Q: The target is the bacterial peptide methionine sulfoxide reductase MsrA: MSRTDSTTLGGGCFWCLEAVFEMVPGVTGVKSGYTGGSVVNPSYNQVCGGSTGHAEVVQIDFDAGVVKFRELLEIFFVVHDPTTLNRQGNDVGTQYRSAIFHHTDGQRETALDLIRGLDKDGPWVDPIVTEVAPLEALLSGGRVS

The starting design is a 75-residue minibinder: SSREIFLEAAKRFQEFFRIFGHNGHDQNPTEDEMLKFLESLLKKLEDVDDDSPYFKVFRRLIEAFADFLRRRRNQ

This is the structural model for those sequences.
């Protein structure tokens, strides 16, 4: 019996995020994709070029009885730099931005609360710039399995 | 300094997983290579005298990932 839940996170190259979250106990699936942009039905090449406003993301399915959403966010904030607007390390562009695309109002509230805590208590000099927005549509990462 | 050691460890952790996820070919690290890397980070963090909540979460996460990989190897 599982209590399946899902969330969608962007923090740089989605292949990197996929690798991390696939190792987390309780995560039952990780799917790479794009979301949060203004261009409707963009081509794969348009999204990869960074011209659509979409973020590279992973959608994480998880057993809420094994791992909680807040714990996934704690991992998320450890594995990327949430203070660099529209970039992650050497990957520059709006597609590499830090973002949380929440699936529920509860996820939104948890994300905002965690960010407020990390702004006060985290190791960064600069403020967290992570976008917190509702998930509207997930565009496939261009590869299916 | 403790802060410098921590930030370097976090940077190496992020770069390791960037290489792993970005390169989907034969060059991906194995689970054993990932475990050795995580254990090397934990070793470096032993000398860090930093009680900040963020450092504690970071250390605990690396420990959890290493434990996860060890359990898979023993199954």
């Amino acid at each position: 019996m599982s209590r399946t839940d899902s969330t969608t996170l962007g923090g740089g190259c989605f292949w990197c995020l996929e690798a991390v979250f696939e190792m987390v106990p309780g995560v039952t699936g990780v799917k790479s994709g794009y979301t949060g942009g203004s261009v409707v039905n963009p081509s794969y090449n348009q999204v990869c070029g960074g011209s659509t406003g979409h973020a590279e993301v992973v959608q994480i399915d998880f057993d809420a009885g094994v791992v909680k959403f807040r714990e996934l966010l704690e991992i998320f904030f450890v594995v990327h730099d949430p203070t660099t607007l529209n970039r992650q390390g050497n990957d520059v562009g709006t597609q590499y931005r830090s973002a949380i695309f929440h699936h529920t109002d509860g996820q939104r509230e948890t994300a905002l609360d965690l960010i407020r805590g990390l702004d006060k208590d985290g190791p960064w000099v600069d403020p967290i710039v992570t976008e917190v927005a509702p998930l509207e549509a997930l565009l496939s990462g261009g590869r299916v399995s | 300094s403790s802060r410098e050691i921590f930030l370097e460890a976090a940077k190496r952790f992020q770069e390791f997983f960037r290489i792993f996820g970005h390169n989907g070919h034969d060059q991906n690290p194995t689970e054993d290579e990932m475990l050795k890397f995580l254990e090397s980070l934990l070793k470096k963090l032993e000398d860090v005298d930093d009680d900040s909540p963020y450092f504690k979460v970071f250390r605990r996460l690396i420990e959890a990932f290493a434990d996860f990989l060890r359990r898979r190897r023993n199954q």

Where do they meet?

A: Binder helices 1 and 3 cover a largely hydrophobic patch, including target V20, M23, I75 and V78, bordered by loops carrying target H80 and P123. All structures and binding changes here are computed, not measured.

Q: Binder M34 in helix 2 grazes target M23, and F65 in helix 3 rests on target V20. Does M34->K + F65->E outperform the start?

A: No, it is predicted to underperform, and no reliable pose emerges. Charges probably suit this greasy patch poorly, though either substitution could be responsible. The start remains the parent, the design being built on.

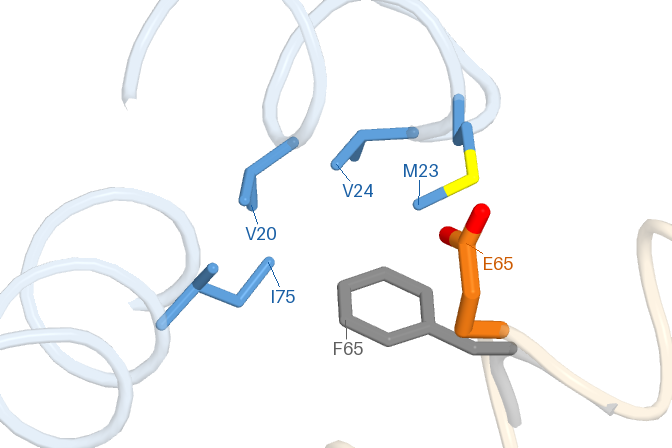
F65->E overlaid on the parent's pose, with the old side chain gray, the new orange, and target V20, M23, V24 and I75 blue. Each close-up shows one of several predicted models, with close polar atoms joined by dashes; the text follows the consensus of the predictions, so the two can differ.

Q: Binder loop residue S52 has no steady contact, while Y54 in helix 3 hydrogen-bonds to the target's F77 backbone and touches its V78, P123 and W124. Does S52->M + Y54->F + F65->L strengthen or weaken the complex?

A: It greatly strengthens the modelled complex and becomes the parent. M52 reaches target P123, F54 meets target E74, V78 and L118, and L65 and L69 both touch target M23. Better hydrophobic fit may outweigh the lost hydrogen bond, but no single substitution can be credited.

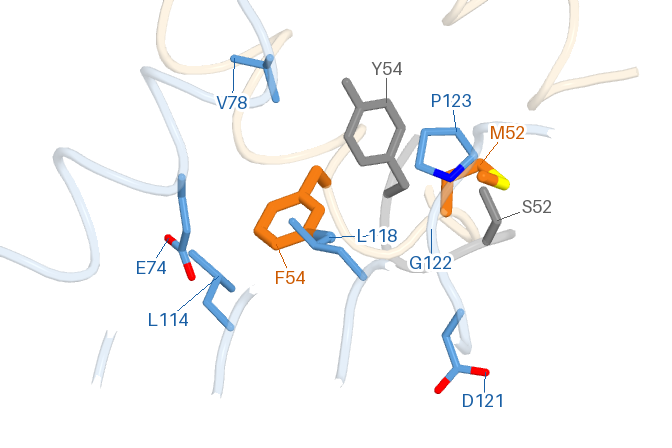
Y54->F and S52->M near target E74, V78, L118 and P123.

Q: Binder F6 in helix 1 touches target V78 and P123; P53 in helix 3 has no lasting contact. True or false: F6->L + P53->E would outperform the parent.

A: True, by prediction, and both carry forward. Neither new residue steadily touches the target. Binder M52 gains target G122, while R3 loses target P123 and F54 loses target L118. These contacts do not explain the gain.

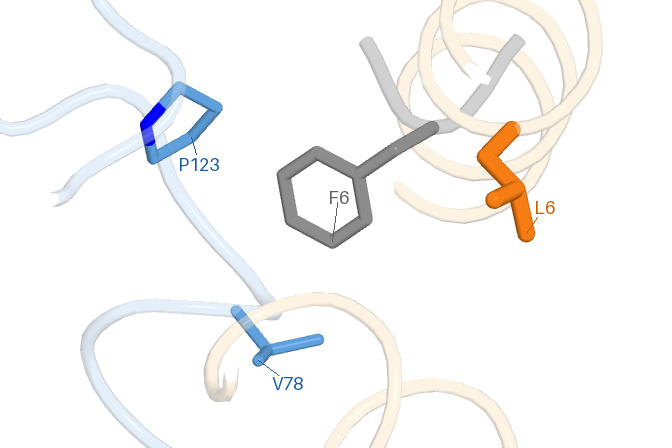
F6->L beside target V78 and P123.

Q: Binder V57 in helix 3 sits against target E74 and V78. What does V57->I do to the interaction?

A: It sharply loosens the predicted interaction. Isoleucine keeps both partners, but binder F20 loses target W15. Perhaps the extra carbon crowds a snug spot and nudges the binder.

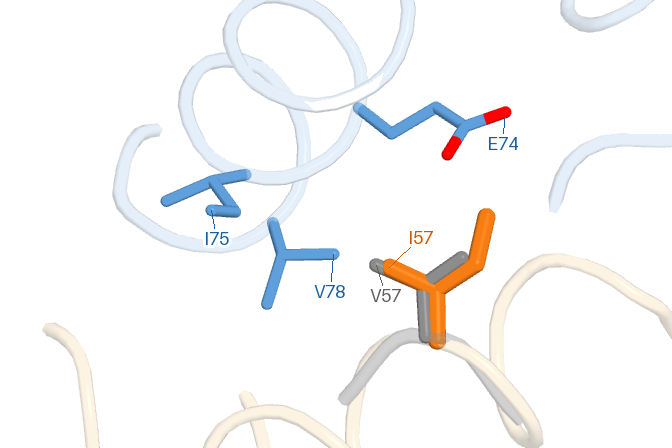
V57->I beside target E74, I75 and V78.

Q: Binder R3 in helix 1 now lacks a steady contact, and F68 in helix 3 leans on target M23. How would you characterise R3->Q + F68->L?

A: Very unfavourable for predicted binding. Q3 grazes target P123 and L68 keeps target M23, while binder F20 leaves target W15 and A19. That loss may matter, but the two substitutions cannot be separated here.

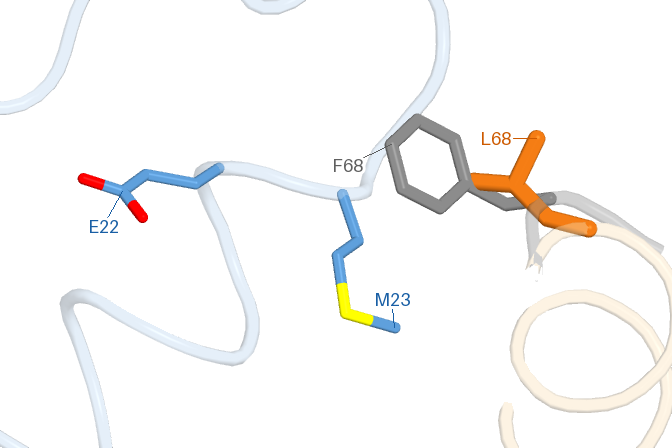
F68->L beside target E22 and M23.

Q: In the binder's first loop, F20 covers target W15 and A19, and N23 brushes that tryptophan. Does F20->W + N23->R reduce affinity?

A: Yes, predicted affinity falls. Neither replacement holds a target contact, and a new salt bridge from binder R18 to target D91 apparently cannot compensate.

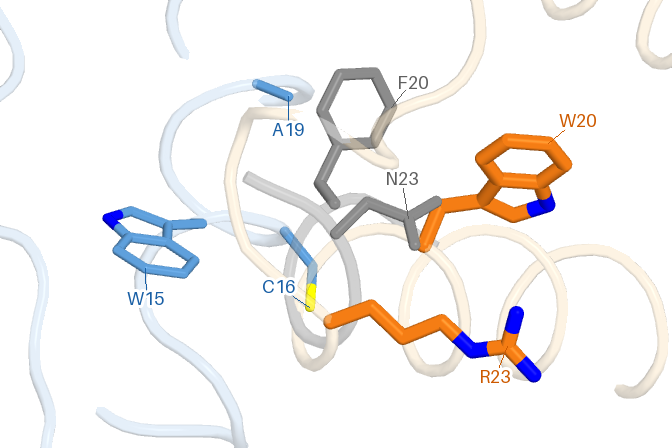
F20->W and N23->R near target W15, C16 and A19.

Q: Binder G21, in the same loop, lightly touches target C13, W15 and C16. Is it correct that G21->V outperforms the parent?

A: No, it is predicted to do far worse. The pose shifts, V21 finds no stable partner, and binder F17, R18 and F20 lose target A19, C16 and W15 respectively. Glycine may allow a loop shape that branched valine resists.

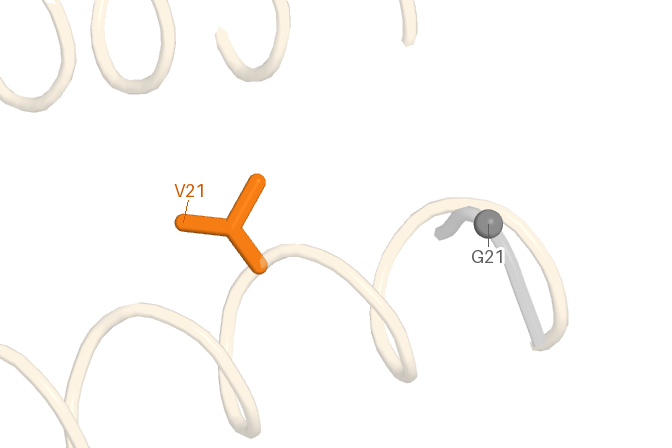
G21->V with the old binder overlaid on the new pose and no target residue near enough to draw.

Q: In binder helix 1, Q14 hydrogen-bonds to the target's V78 backbone and touches its V79 and H80, while F17 spans target A19, V20 and M23. Does Q14->F + F17->L + F20->M strengthen or weaken the complex?

A: It greatly weakens the modelled complex. F14 touches target V79, H80 and Q88 without the hydrogen bond, L17 meets target V20 and V79, and M20 disengages. Both polar and aromatic losses may contribute.

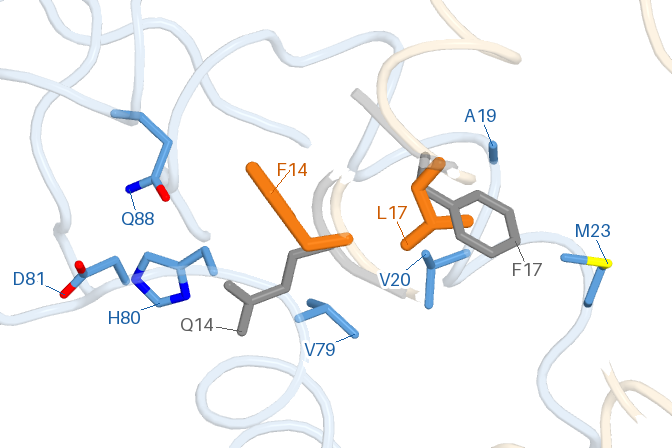
Q14->F and F17->L among target A19, V20, M23, V79, H80 and Q88.

Q: Binder F20 lies on target W15 and A19, and L65 on target M23. True or false: F20->N + L65->Y would beat the parent.

A: False; it is expected to fall far short. Y65 retains target M23, but N20 has no steady contact and binder M52 loses target P123. Small, polar asparagine may replace the ring poorly, or tyrosine may be too bulky.

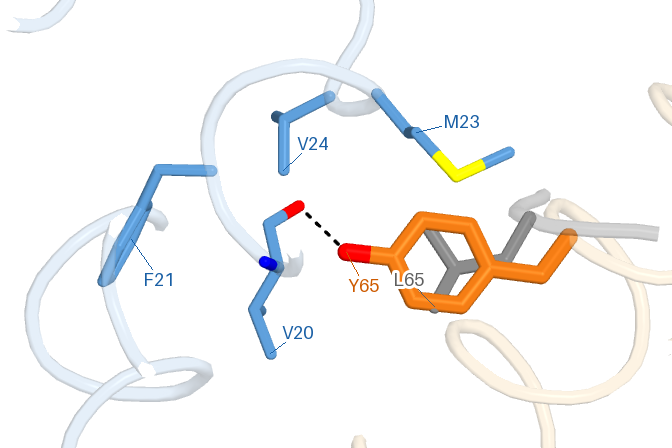
L65->Y beside target V20, F21, M23 and V24.

Q: With binder F20 on those same partners and F68 on target M23, what does F20->W + F68->L do?

A: It loosens the computed interaction considerably. W20 keeps only target A19, and although L68 still touches target M23, binder L69 no longer does. Staying hydrophobic seems insufficient when the shapes change.

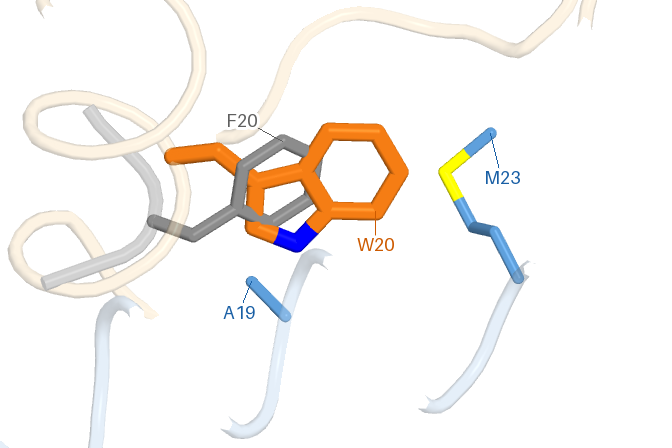
F20->W near target A19 and M23, with the old binder overlaid on the new pose.

Q: Binder A10 in helix 1 makes no steady target contact. What is the effect of A10->N?

A: Favourable: predicted binding improves, and this variant becomes the parent. N10 hydrogen-bonds to the target's V78 backbone, and binder H22 gains target D91. The amide probably helps by supplying a bond that alanine's methyl cannot.

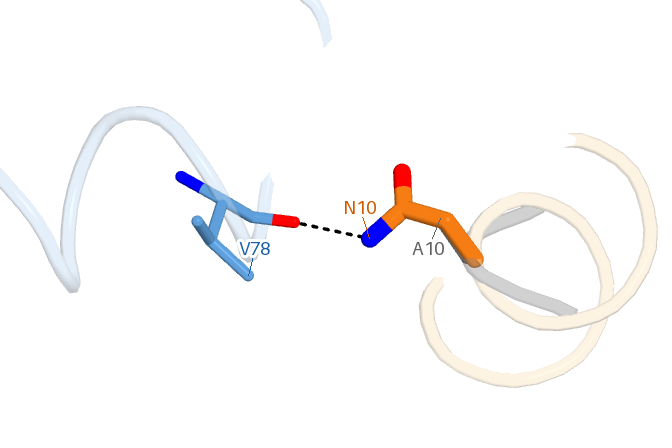
A10->N beside target V78.

Q: Binder Q14 also bonds to that backbone, and F54 now rests on target V78, P123 and W124. Does Q14->L + F54->I reduce affinity?

A: Yes, predicted affinity drops steeply. L14 stays against target V79 and H80 but loses the bond. I54 gains target E74 and L118 while giving up target W124. Losing either the amide or the ring could explain it.

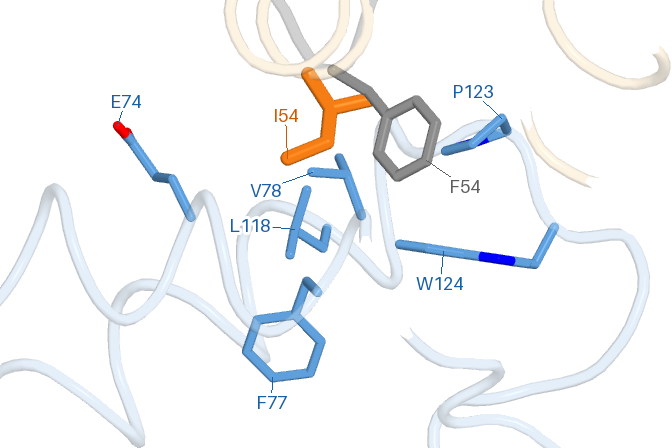
F54->I among target E74, V78, L118, P123 and W124.

Q: Binder F17 still spans target A19, V20 and M23. Does F17->L alone outperform the parent?

A: No, it underperforms in the prediction. Leucine touches target V20 and V79, and binder Q14 gains a hydrogen bond to the target's D81 backbone. The broader ring likely covers the target helix better.

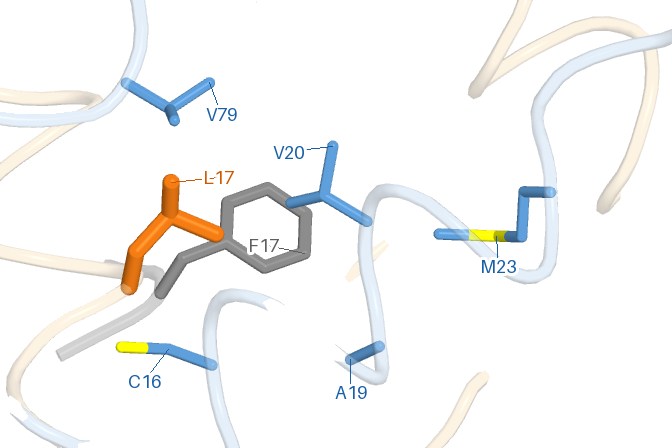
F17->L near target A19, V20, M23 and V79.

Q: Binder R3 still has no steady partner on the target. Does R3->Q alone strengthen or weaken the complex?

A: It markedly weakens the modelled complex. Q3 grazes target P123, which binder L7 also reaches, so the contacts offer no explanation. It does mean the earlier paired result cannot be pinned on F68->L.

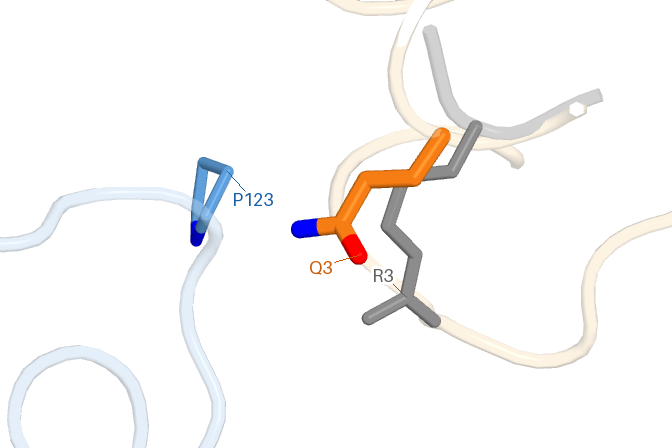
R3->Q near target P123.

Q: Binder R3 is unengaged, F20 now touches only target A19, and V57 meets target E74 and V78. True or false: R3->Q + F20->W + V57->I would beat the parent.

A: False; predicted binding is far poorer. Contacts at these positions are unchanged and do not explain why, although R3->Q and V57->I each hurt alone.

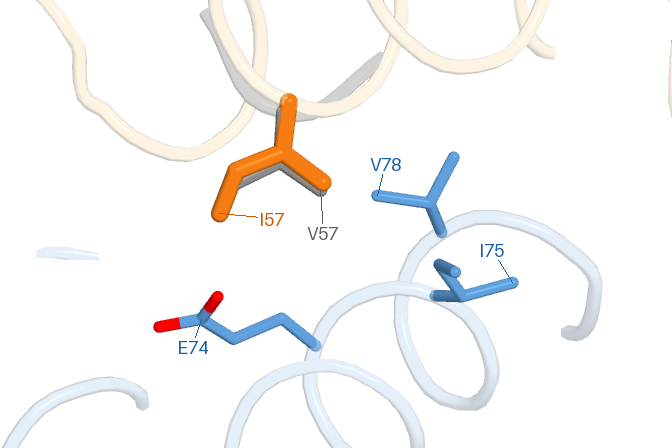
V57->I in the triple variant, with target E74, I75 and V78.

Q: In this parent, binder G21 only brushes target W15. What does G21->V do here?

A: It loosens the predicted interaction, even though valine now settles against target W15 and C16. Loop strain could account for the loss in both parents.

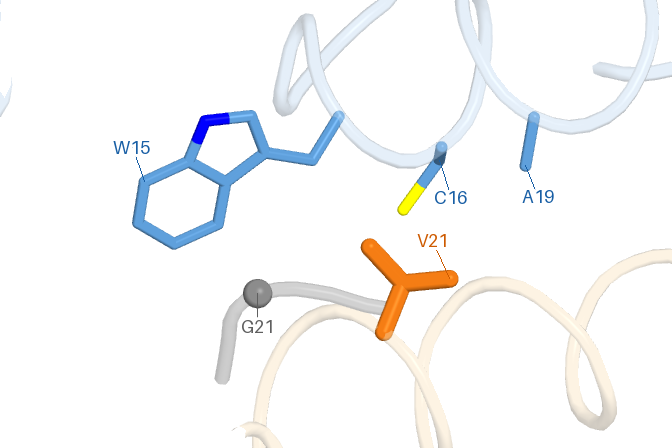
G21->V beside target W15, C16 and A19.

Q: Starting from those same contacts at binder R3, G21 and V57, how would you characterise R3->Q + G21->V + V57->I?

A: Strongly unfavourable for computed binding. Q3 stays unengaged, V21 meets target W15 and C16, and I57 adds target I75. However, binder F13, F17 and F20 lose target V79, M23 and A19 respectively. The added bulk may displace useful aromatic packing.

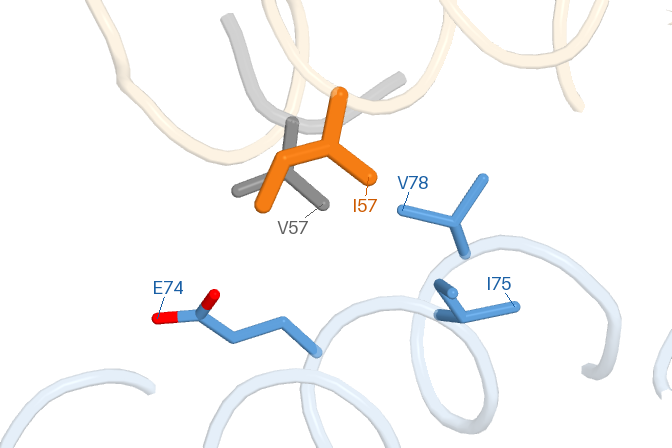
V57->I against target E74, I75 and V78.

Q: Which design is best overall?

A: The one carrying F6->L + A10->N + S52->M + P53->E + Y54->F + F65->L. It is predicted to bind far better than the start, with a confidently modelled interface.

Its sequence is: SSREILLEANKRFQEFFRIFGHNGHDQNPTEDEMLKFLESLLKKLEDVDDDMEFFKVFRRLIEALADFLRRRRNQ

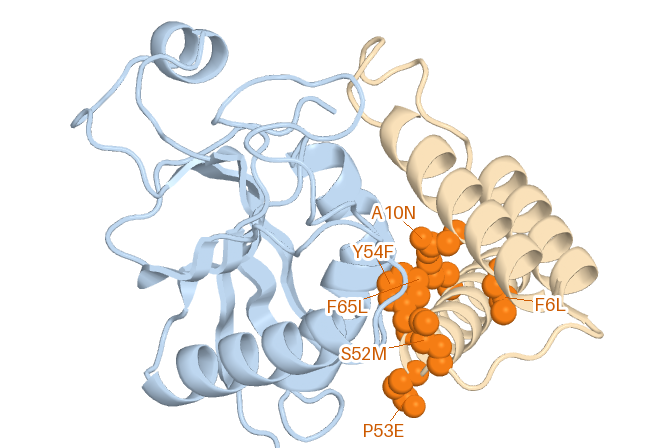
The final complex, with the target pale blue, the binder pale orange and side chains that differ from the start as orange spheres.

Q: What does this target want from a binder?

A: The predictions favour a closely fitted hydrophobic face, supported by amides at binder positions 10 and 14 that hydrogen-bond to the target's V78 backbone. Binder F54, V57 and F58 surround that valine, and M52 reaches target G122 and P123. Phenylalanines at binder 17 and 20 cover target A19, while L65, F68 and L69 gather around target M23. The preferences at binder 14, 20, 52, 54, 65 and 68 are less certain because they rest on combined substitutions.

The predictions also favour keeping the binder's ring at 17, glycine at 21, valine at 57 and arginine at 3, although that arginine has no steady contact. They argue against charges facing the hydrophobic patch and extra bulk at binder 21 or 57, even when it adds contacts.